# Reading a minibinder's interface with a PfkB-family carbohydrate kinase

The starting design is a helical minibinder of 66 residues, set against a PfkB-family carbohydrate kinase from Propionibacterium.

Target sequence: MSGARAGRVVSLESIIVDLGIDVPNLPPAGGDVIASGSRARVGGGFNLVAAAARQGTPTVHAGRIGSGPHGRLIADALAGEGVTVAGPVDTCEDSGFCIAFRAPGVEPTYVTVPGAESMLRPADLAGIRPGAGDVLCVSGYDLMYEISGSTITGWLGECGAAPLVVLDPGPLVLDIPVAALRALTGVLDVLTLSAREAVLVAGAGPPDEQLHRTVRRRLGLRDGTVLVVRAGAAGCTSTRGGSEEPVTTPGRAVEAVDVTGAGDTHTGVLAARLAEGAALDDALAAANAAAALSVTRRGPATAPRRDETEQWGLT

Starting binder: MSLIEFILKVAEEHKENPYAAAILEIAEEQQRKNGGKLSAKILRRIYRLFDMLPDKVQMEFDKIDT

Folding the sequences together gives this model.
């Protein structure tokens, strides 16, 4: 299947609204504080699909979108990126949101309110028929939802071997239900996670051969699954095909302005290039370049366009 | 260098930042209580605090190669 026609990126990664709230302190039970600021942005899987679409790859959001103010914000953002939405808008529920309370010197506290994106059903995916060249993207957050997680794992098991399946487990990697991970291990082509997330899984030190081996074992990855550990400016390391030696794909040192979404940019560009039939090493190099460029920019969705990514890679 | 030693180094370097100060306090407590062992629960707390640091410092931490 190498050199197959250009496919598309199909992202099952749910999209929610992130609400950041700056407080002087977390109030105790029964307490009351006045926030010093707040902001809303489209989060979750949005950065990934924006990154893929900006590479010029046909990109589909397969998740469910709500019918209220959060759903409208999400739909408008997707339309602005030229991302195709694969199903009807949920007429009964709005899209979910996550509140992040931030206080000086205290770790952020998160409250997630699930919405329409957590209730993805088999009928929502019936019109998507993945084939050779398609790359299907899944996040760990989606596997934690009872309804959507069950739908996603079932659907992926029915897609056959022609499409590629990419999982980004995210920062809650240790909270993903074991049954959901086990359901995916047979179909998973790429698992990509940050060095921090790899350390959470392994409990070991910095990335090396032992780290990849431990992560693969603890997550039950088959030999055919590519494991990618993203390492910021150092690029990434990967293992595949039963090899015990990690392969380094070098990064490029940059002055970071905003690191938000760098991992999603990396995954989105990786998926886009794989959908175009690029060899893994070339796709990882492009993903590293795009992620590096994205962190030099301020803003929520900082992923570069295709021409910017290629000019960066030539210089 | 061990993971806790790396965390202490980065946090100490930026200790005027209140999030780095909090990381330092957590890491020093782990050194005292259990010889510097970092459970997944403690690491998750430390990583959430790292997310609040300036972007340049976050990139510095992601260079773990020891």
């Amino acid at each position: 299947m190498s050199g197959a026609r250009a496919g598309r990126v199909v992202s099952l990664e749910s999209i929610i609204v992130d609400l950041g709230i700056d407080v002087p302190n977390l109030p105790p039970a029964g307490g009351d504080v006045i926030a010093s600021g707040s902001r809303a942005r489209v989060g979750g899987g949005f950065n990934l699909v924006a990154a893929a679409a900006r590479q010029g790859t046909p990109t589909v959001h397969a998740g469910r979108i709500g019918s209220g103010p959060h759903g409208r914000l999400i739909a408008d953002a997707l339309a602005g990126e030229g991302v195709t939405v694969a199903g009807p808008v949920d007429t009964c529920e709005d899209s979910g949101f996550c509140i992040a309370f931030r206080a000086p010197g205290v770790e952020p506290t998160y409250v997630t309110v699930p919405g329409a994106e957590s209730m993805l059903r088999p009928a929502d995916l019936a019109g998507i028929r993945p084939g050779a060249g398609d790359v299907l993207c899944v996040s760990g957050y989606d596997l934690m939802y009872e309804i959507s997680g069950s739908t996603i794992t079932g659907w992926l098991g029915e897609c056959g071997a022609a499409p590629l399946v990419v999982l980004d487990p995210g920062p809650l990697v240790l909270d993903i239900p074991v049954a959901a991970l086990r359901a995916l291990t047979g179909v998973l082509d790429v698992l990509t996670l940050s060095a921090r997330e790899a350390v959470l899984v392994a409990g070991a030190g910095p990335p090396d051969e032992q780290l990849h081996r431990t992560v693969r074992r603890r997550l039950g990855l088959r030999d055919g699954t590519v494991l990618v550990v993203r390492a910021g400016a150092a690029g990434c390391t990967s293992t595949r095909g039963g090899s015990e030696e990690p392969v380094t794909t070098p990064g490029r040192a940059v002055e970071a302005v905003d690191v938000t979404g760098a991992g999603d940019t990396h995954t989105g560009v990786l998926a886009a290039r794989l959908a175009e039939g690029a060899a893994l090493d070339d796709a990882l190099a492009a993903a590293n370049a795009a992620a590096a460029l994205s962190v030099t920019r301020r803003g929520p969705a900082t992923a570069p366009r295709r021409d910017e990514t290629e000019q960066w890679g030539l210089t | 260098m061990s993971l806790i030693e790396f965390i202490l180094k980065v946090a100490e370097e930026h200790k005027e930042n209140p999030y780095a100060a909090a990381i330092l306090e957590i890491a020093e407590e782990q050194q005292r209580k259990n010889g510097g062992k970092l459970s997944a629960k403690i690491l998750r707390r430390i990583y959430r605090l790292f997310d609040m640091l300036p972007d340049k410092v976050q990139m510095e931490f992601d260079k773990i190669d020891t």

The binder's third helix supplies much of the interface. Its Arg44, Arg45 and Asp51 form salt bridges with the target's Asp175, Glu107 and Arg196, respectively, while its Leu43 and Tyr47 rest on target Leu200. From helix 2, Tyr19 lies along the target loop running from Ala103 to Val106, and helix 4 reaches another loop, Ala256 to Val259.

All structures here, and all judgments of whether a change raises, lowers or preserves binding, are computed rather than measured. Each variant is built on and compared with the baseline, the best design so far.

## L3E

By the model's reckoning, the L3E variant is a weaker binder than the baseline. Leu3, in the binder's first helix, only grazes the target's Val199 and Ala204. The glutamate version cannot be placed reliably, so its contacts are unknown, but a charge may be unwelcome beside these nonpolar residues. Leucine stays.

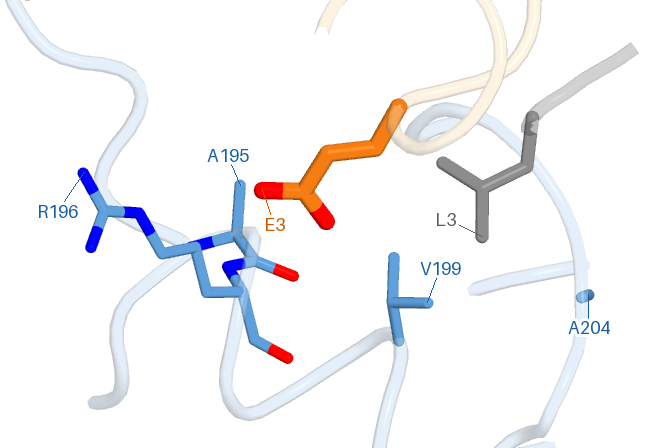
L3E laid onto the earlier pose, with the old side chain in gray, the new one in orange, and target Ala195, Arg196, Val199 and Ala204 in blue. Dashes in these pictures mark polar contacts in a single prediction; the text goes by what most predictions agree on, which may be fewer bonds.

## R45H

Once R45H is made, binding is expected to decrease sharply relative to the baseline. Arg45, in helix 3, lies against the target's Glu107 and forms a salt bridge with it. Histidine is shorter and mostly uncharged at neutral pH, so it probably cannot sustain that pairing, though there is no dependable structure to check. The change is dropped.

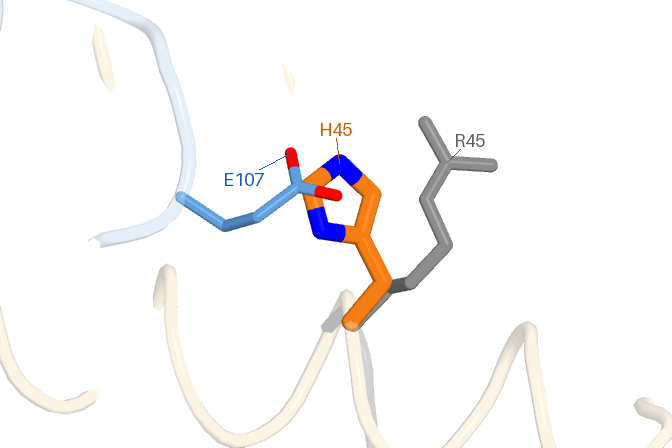
R45H overlaid on the earlier pose, beside target Glu107.

## Y19F

With Y19F, the binder's predicted hold on the target loosens greatly. Tyr19 covers the target's Ala103 to Val106 and hydrogen bonds to the backbone of Ala103. Phenylalanine keeps the ring but lacks the hydroxyl, which suggests that a polar link to this loop matters. The variant's own placement is uncertain, and tyrosine is retained.

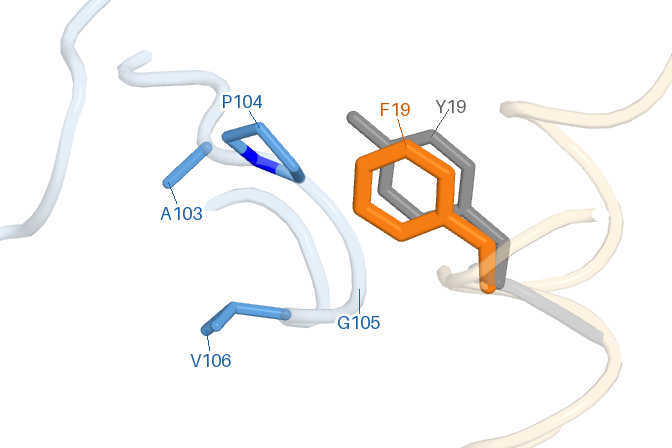
Y19F overlaid on the earlier pose, with target Ala103, Pro104, Gly105 and Val106.

## L49F

Let's talk about L49F. It is predicted to hurt binding badly. Leu49, in helix 3, nestles against the target's Val106 and Glu107. No convincing arrangement emerges with phenylalanine, whose larger, rigid ring may fit poorly against the loop. The starting design remains the baseline.

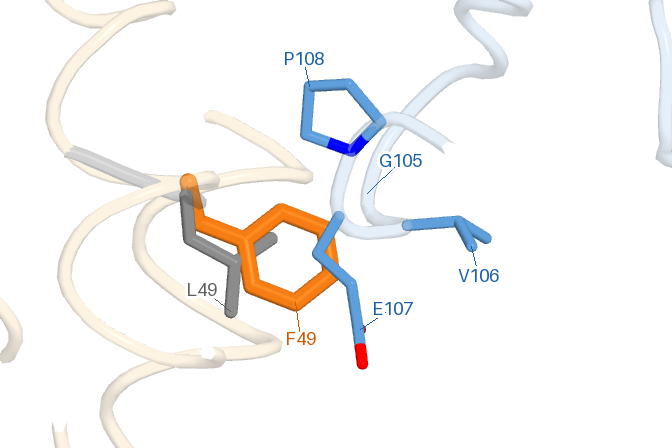
L49F overlaid on the earlier pose, with target Gly105, Val106, Glu107 and Pro108.

## D65F

Predicted affinity for the D65F variant goes up. Asp65, at the end of the binder's fourth helix, has no lasting contact with the target. Phenylalanine reaches Ala195, Arg196 and Val199 on a target helix, along with nearby Pro207. The likely benefit is burial of nonpolar surface that a small, charged side chain leaves unused. D65F joins the baseline.

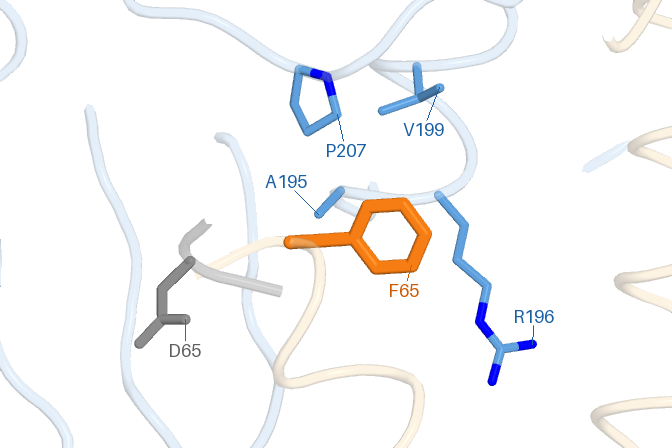
D65F with the old binder laid onto the new pose, among target Ala195, Arg196, Val199 and Pro207.

## D55W

The model rates D55W a weaker binder than the new baseline. Asp55, in helix 4, sits against the target's Val257, Asp258 and Val259, hydrogen bonding to the Val259 backbone while bringing its negative charge close to that of Asp258.

Tryptophan removes the repulsion, touches the same stretch and bonds to the Val257 backbone instead. Elsewhere, binder Leu3 picks up target Gly205, but binder Met59 loses target Val259. The bulky ring may disturb the local fit enough to outweigh the relief from like charges. It is not kept.

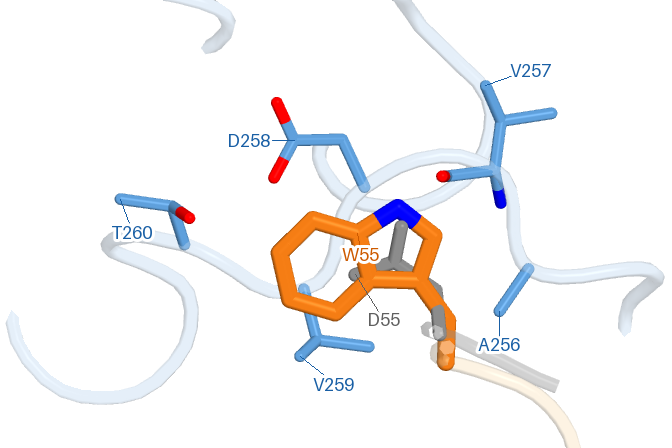
D55W beside the target stretch from Ala256 to Thr260.

## Y19D

With Y19D in place, binding is expected to stay about level with the baseline. Aspartate gives up tyrosine's packing and its bond to target Ala103, but hydrogen bonds to the backbone of target Gly105. The binder's Ala22 and Arg48 also gain contacts, with the target's Gly105 and Pro108 respectively.

Together with Y19F, this hints that a hydrogen bond to the loop counts for more than the ring. The comparison is imperfect, since only the aspartate variant includes Phe65. The baseline keeps Tyr19.

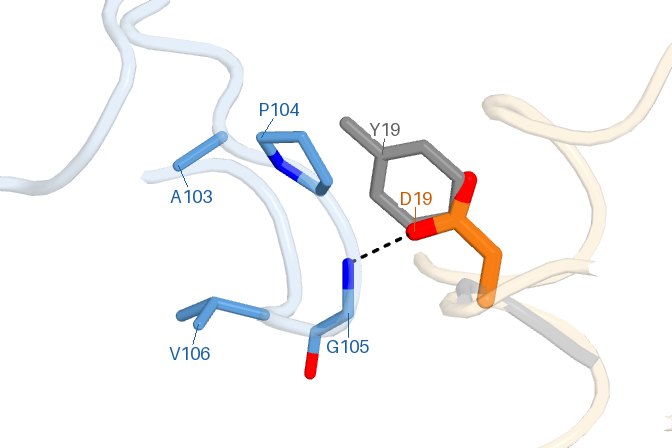
Y19D against target Ala103, Pro104, Gly105 and Val106.

## K56R

With K56R, the modelled grip on the target is essentially unchanged. Lys56, in helix 4, forms a salt bridge with target Glu255, whereas arginine merely brushes target Ala256. That bridge seems to contribute little, as is common for charge pairs exposed to water. Lysine stays.

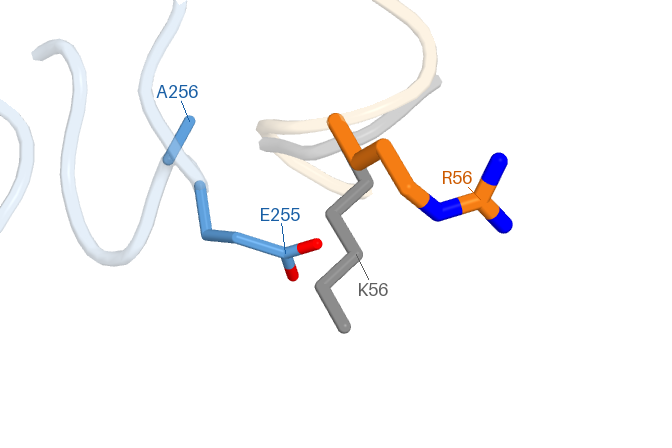
K56R near target Glu255 and Ala256.

## Y47S

Consider Y47S, which is predicted to hurt binding severely. Tyr47, in helix 3, lies across the target's Arg196 and Leu200 and hydrogen bonds to the Arg196 backbone. Serine also has a hydroxyl, but hardly reaches either residue.

The loss spreads, as target Arg196 gives up both its salt bridge with binder Asp62 and its contact with binder Phe65. New contacts from the binder's Met1 and Leu3 to the target's Gly203 to Gly205 do not compensate. Tyrosine appears to organize this whole patch, and it is retained.

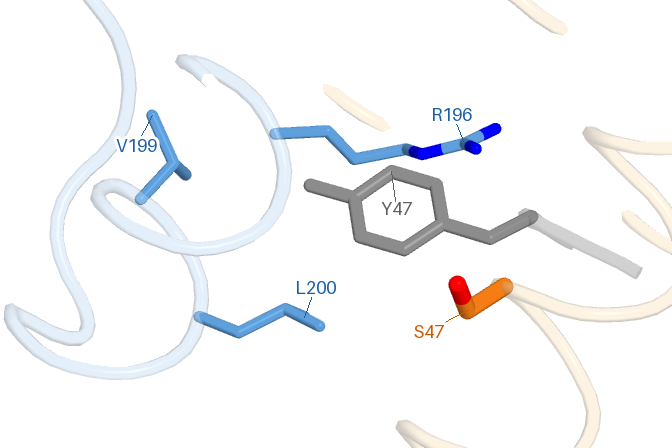
Y47S facing target Arg196, Val199 and Leu200.

## R45H on the D65F baseline

Predicted affinity goes down steeply when R45H is made on this baseline. Arginine again has its salt bridge and packing with target Glu107, and the histidine variant again yields no trustworthy pose. The added contacts from Phe65 apparently cannot cover for this change, so Arg45 stays.

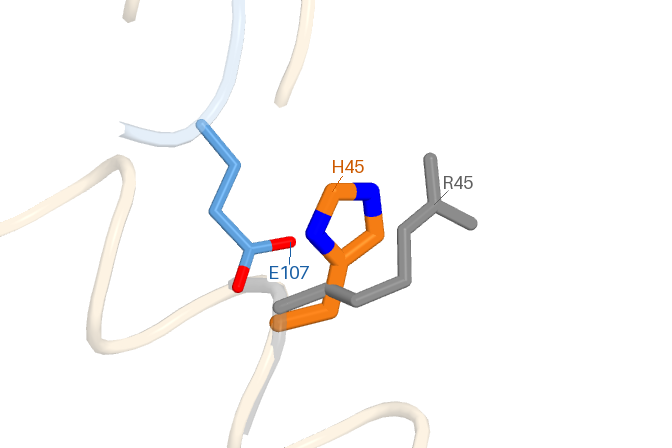
R45H next to target Glu107.

## D55A

According to the model, D55A is a stronger binder than the baseline. Alanine gives up the hydrogen bond to target Val259 and settles against target Ala256 and Val257, with no negative charge to oppose Asp258. Tryptophan also removes that charge, so the advantage probably comes from being both neutral and small. D55A is carried forward alongside D65F.

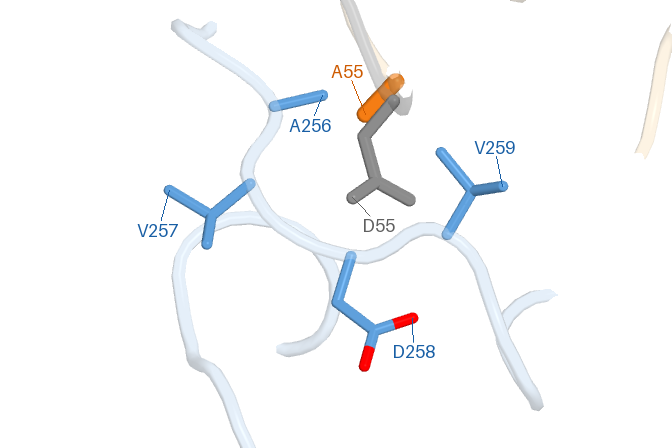
D55A with target Ala256, Val257, Asp258 and Val259.

## F65D

Once F65D restores the original aspartate, binding is expected to decrease. Position 65 loses its contacts with the target's Ala195, Arg196, Val199 and Pro207, although binder Leu3 now leans on Val199. This supports the value of the ring with Ala55 present too, and Phe65 remains.

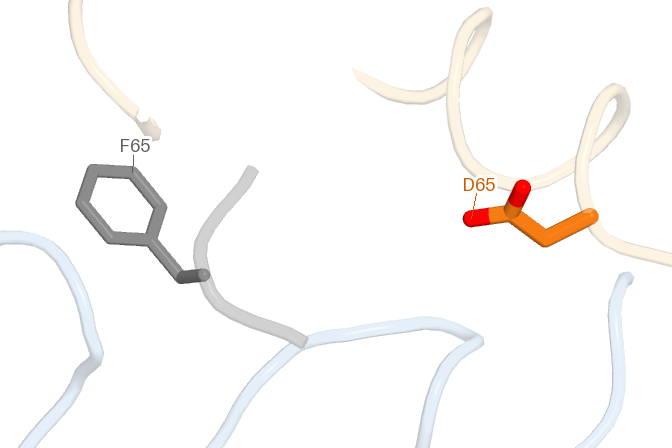
F65D with the old binder laid onto the new pose and no target residue near enough to draw.

## F6L

With F6L, the binder's computed hold tightens. Phe6, in helix 1, makes no consistent contact with the target, and leucine only skims target Pro206. At the other end of the binder chain, Thr66 gains a contact with target Ala231. These small differences do not clearly explain the result. F6L enters the baseline.

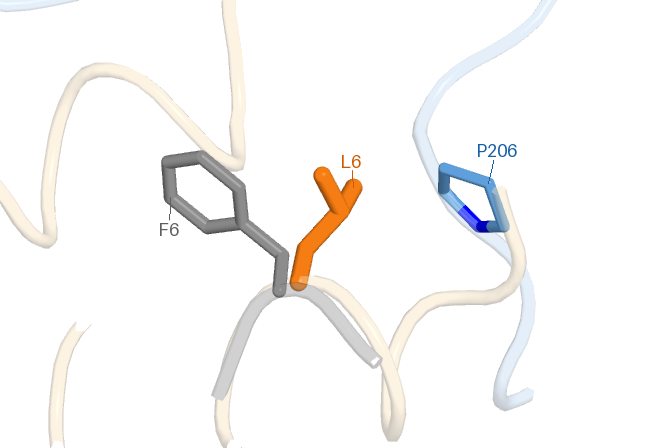
F6L near target Pro206.

## L49I

Let's turn to L49I, which is predicted to hurt binding. Leucine touches both Val106 and Glu107 of the target, while isoleucine keeps only Glu107, and binder Tyr19 also stops packing against target Ala103. The two side chains are the same size but branch at different points. Taken with L49F, this suggests that shape matters here beyond simple hydrophobicity. Leucine is kept.

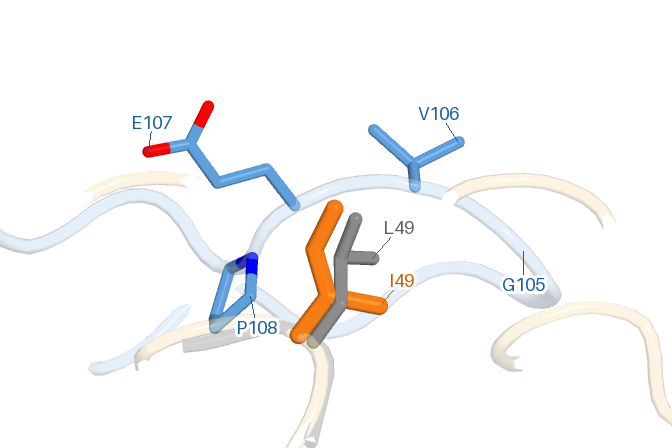
L49I against target Gly105, Val106, Glu107 and Pro108.

## The resulting design

The best design of the series is F6L+D55A+D65F. Its predicted binding is far better than that of the start, and its interface is modelled with confidence.

Final binder: MSLIELILKVAEEHKENPYAAAILEIAEEQQRKNGGKLSAKILRRIYRLFDMLPAKVQMEFDKIFT

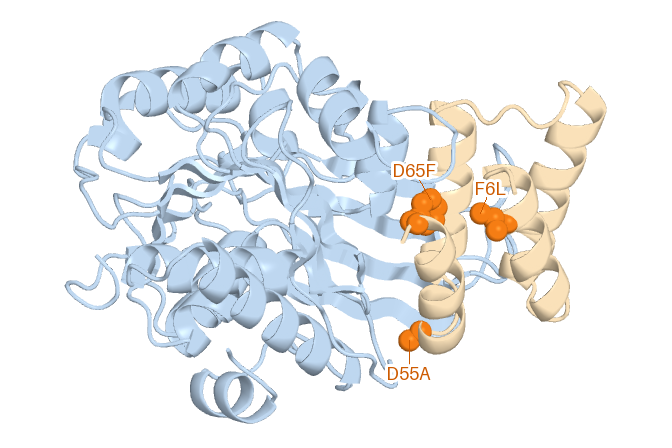
The final complex, with the target in pale blue, the binder in pale orange and the side chains changed by F6L+D55A+D65F as orange spheres.

## What this target wants

The predictions favor aromatic and other nonpolar side chains against the target helix bearing Arg196, Val199 and Leu200. The binder's Tyr47 and Phe65 fill that role, and short polar replacements fare worse at both positions. Binder Asp51 and Arg44 add salt bridges to target Arg196 and Asp175, though no variant tests them.

Along the target loop from Ala103 to Pro108, the predictions favor a long, positive arginine at binder position 45 to pair with Glu107, and leucine at 49. Histidine at 45 and phenylalanine or isoleucine at 49 are best avoided. Position 19 seems to need a side chain that can hydrogen bond to the loop's backbone, as tyrosine and aspartate do.

Near target Asp258, the model prefers a small, neutral residue at binder position 55 over an acid or a bulky ring. Position 56 accepts either lysine or arginine, and position 6 favors leucine over phenylalanine for reasons the contacts leave open.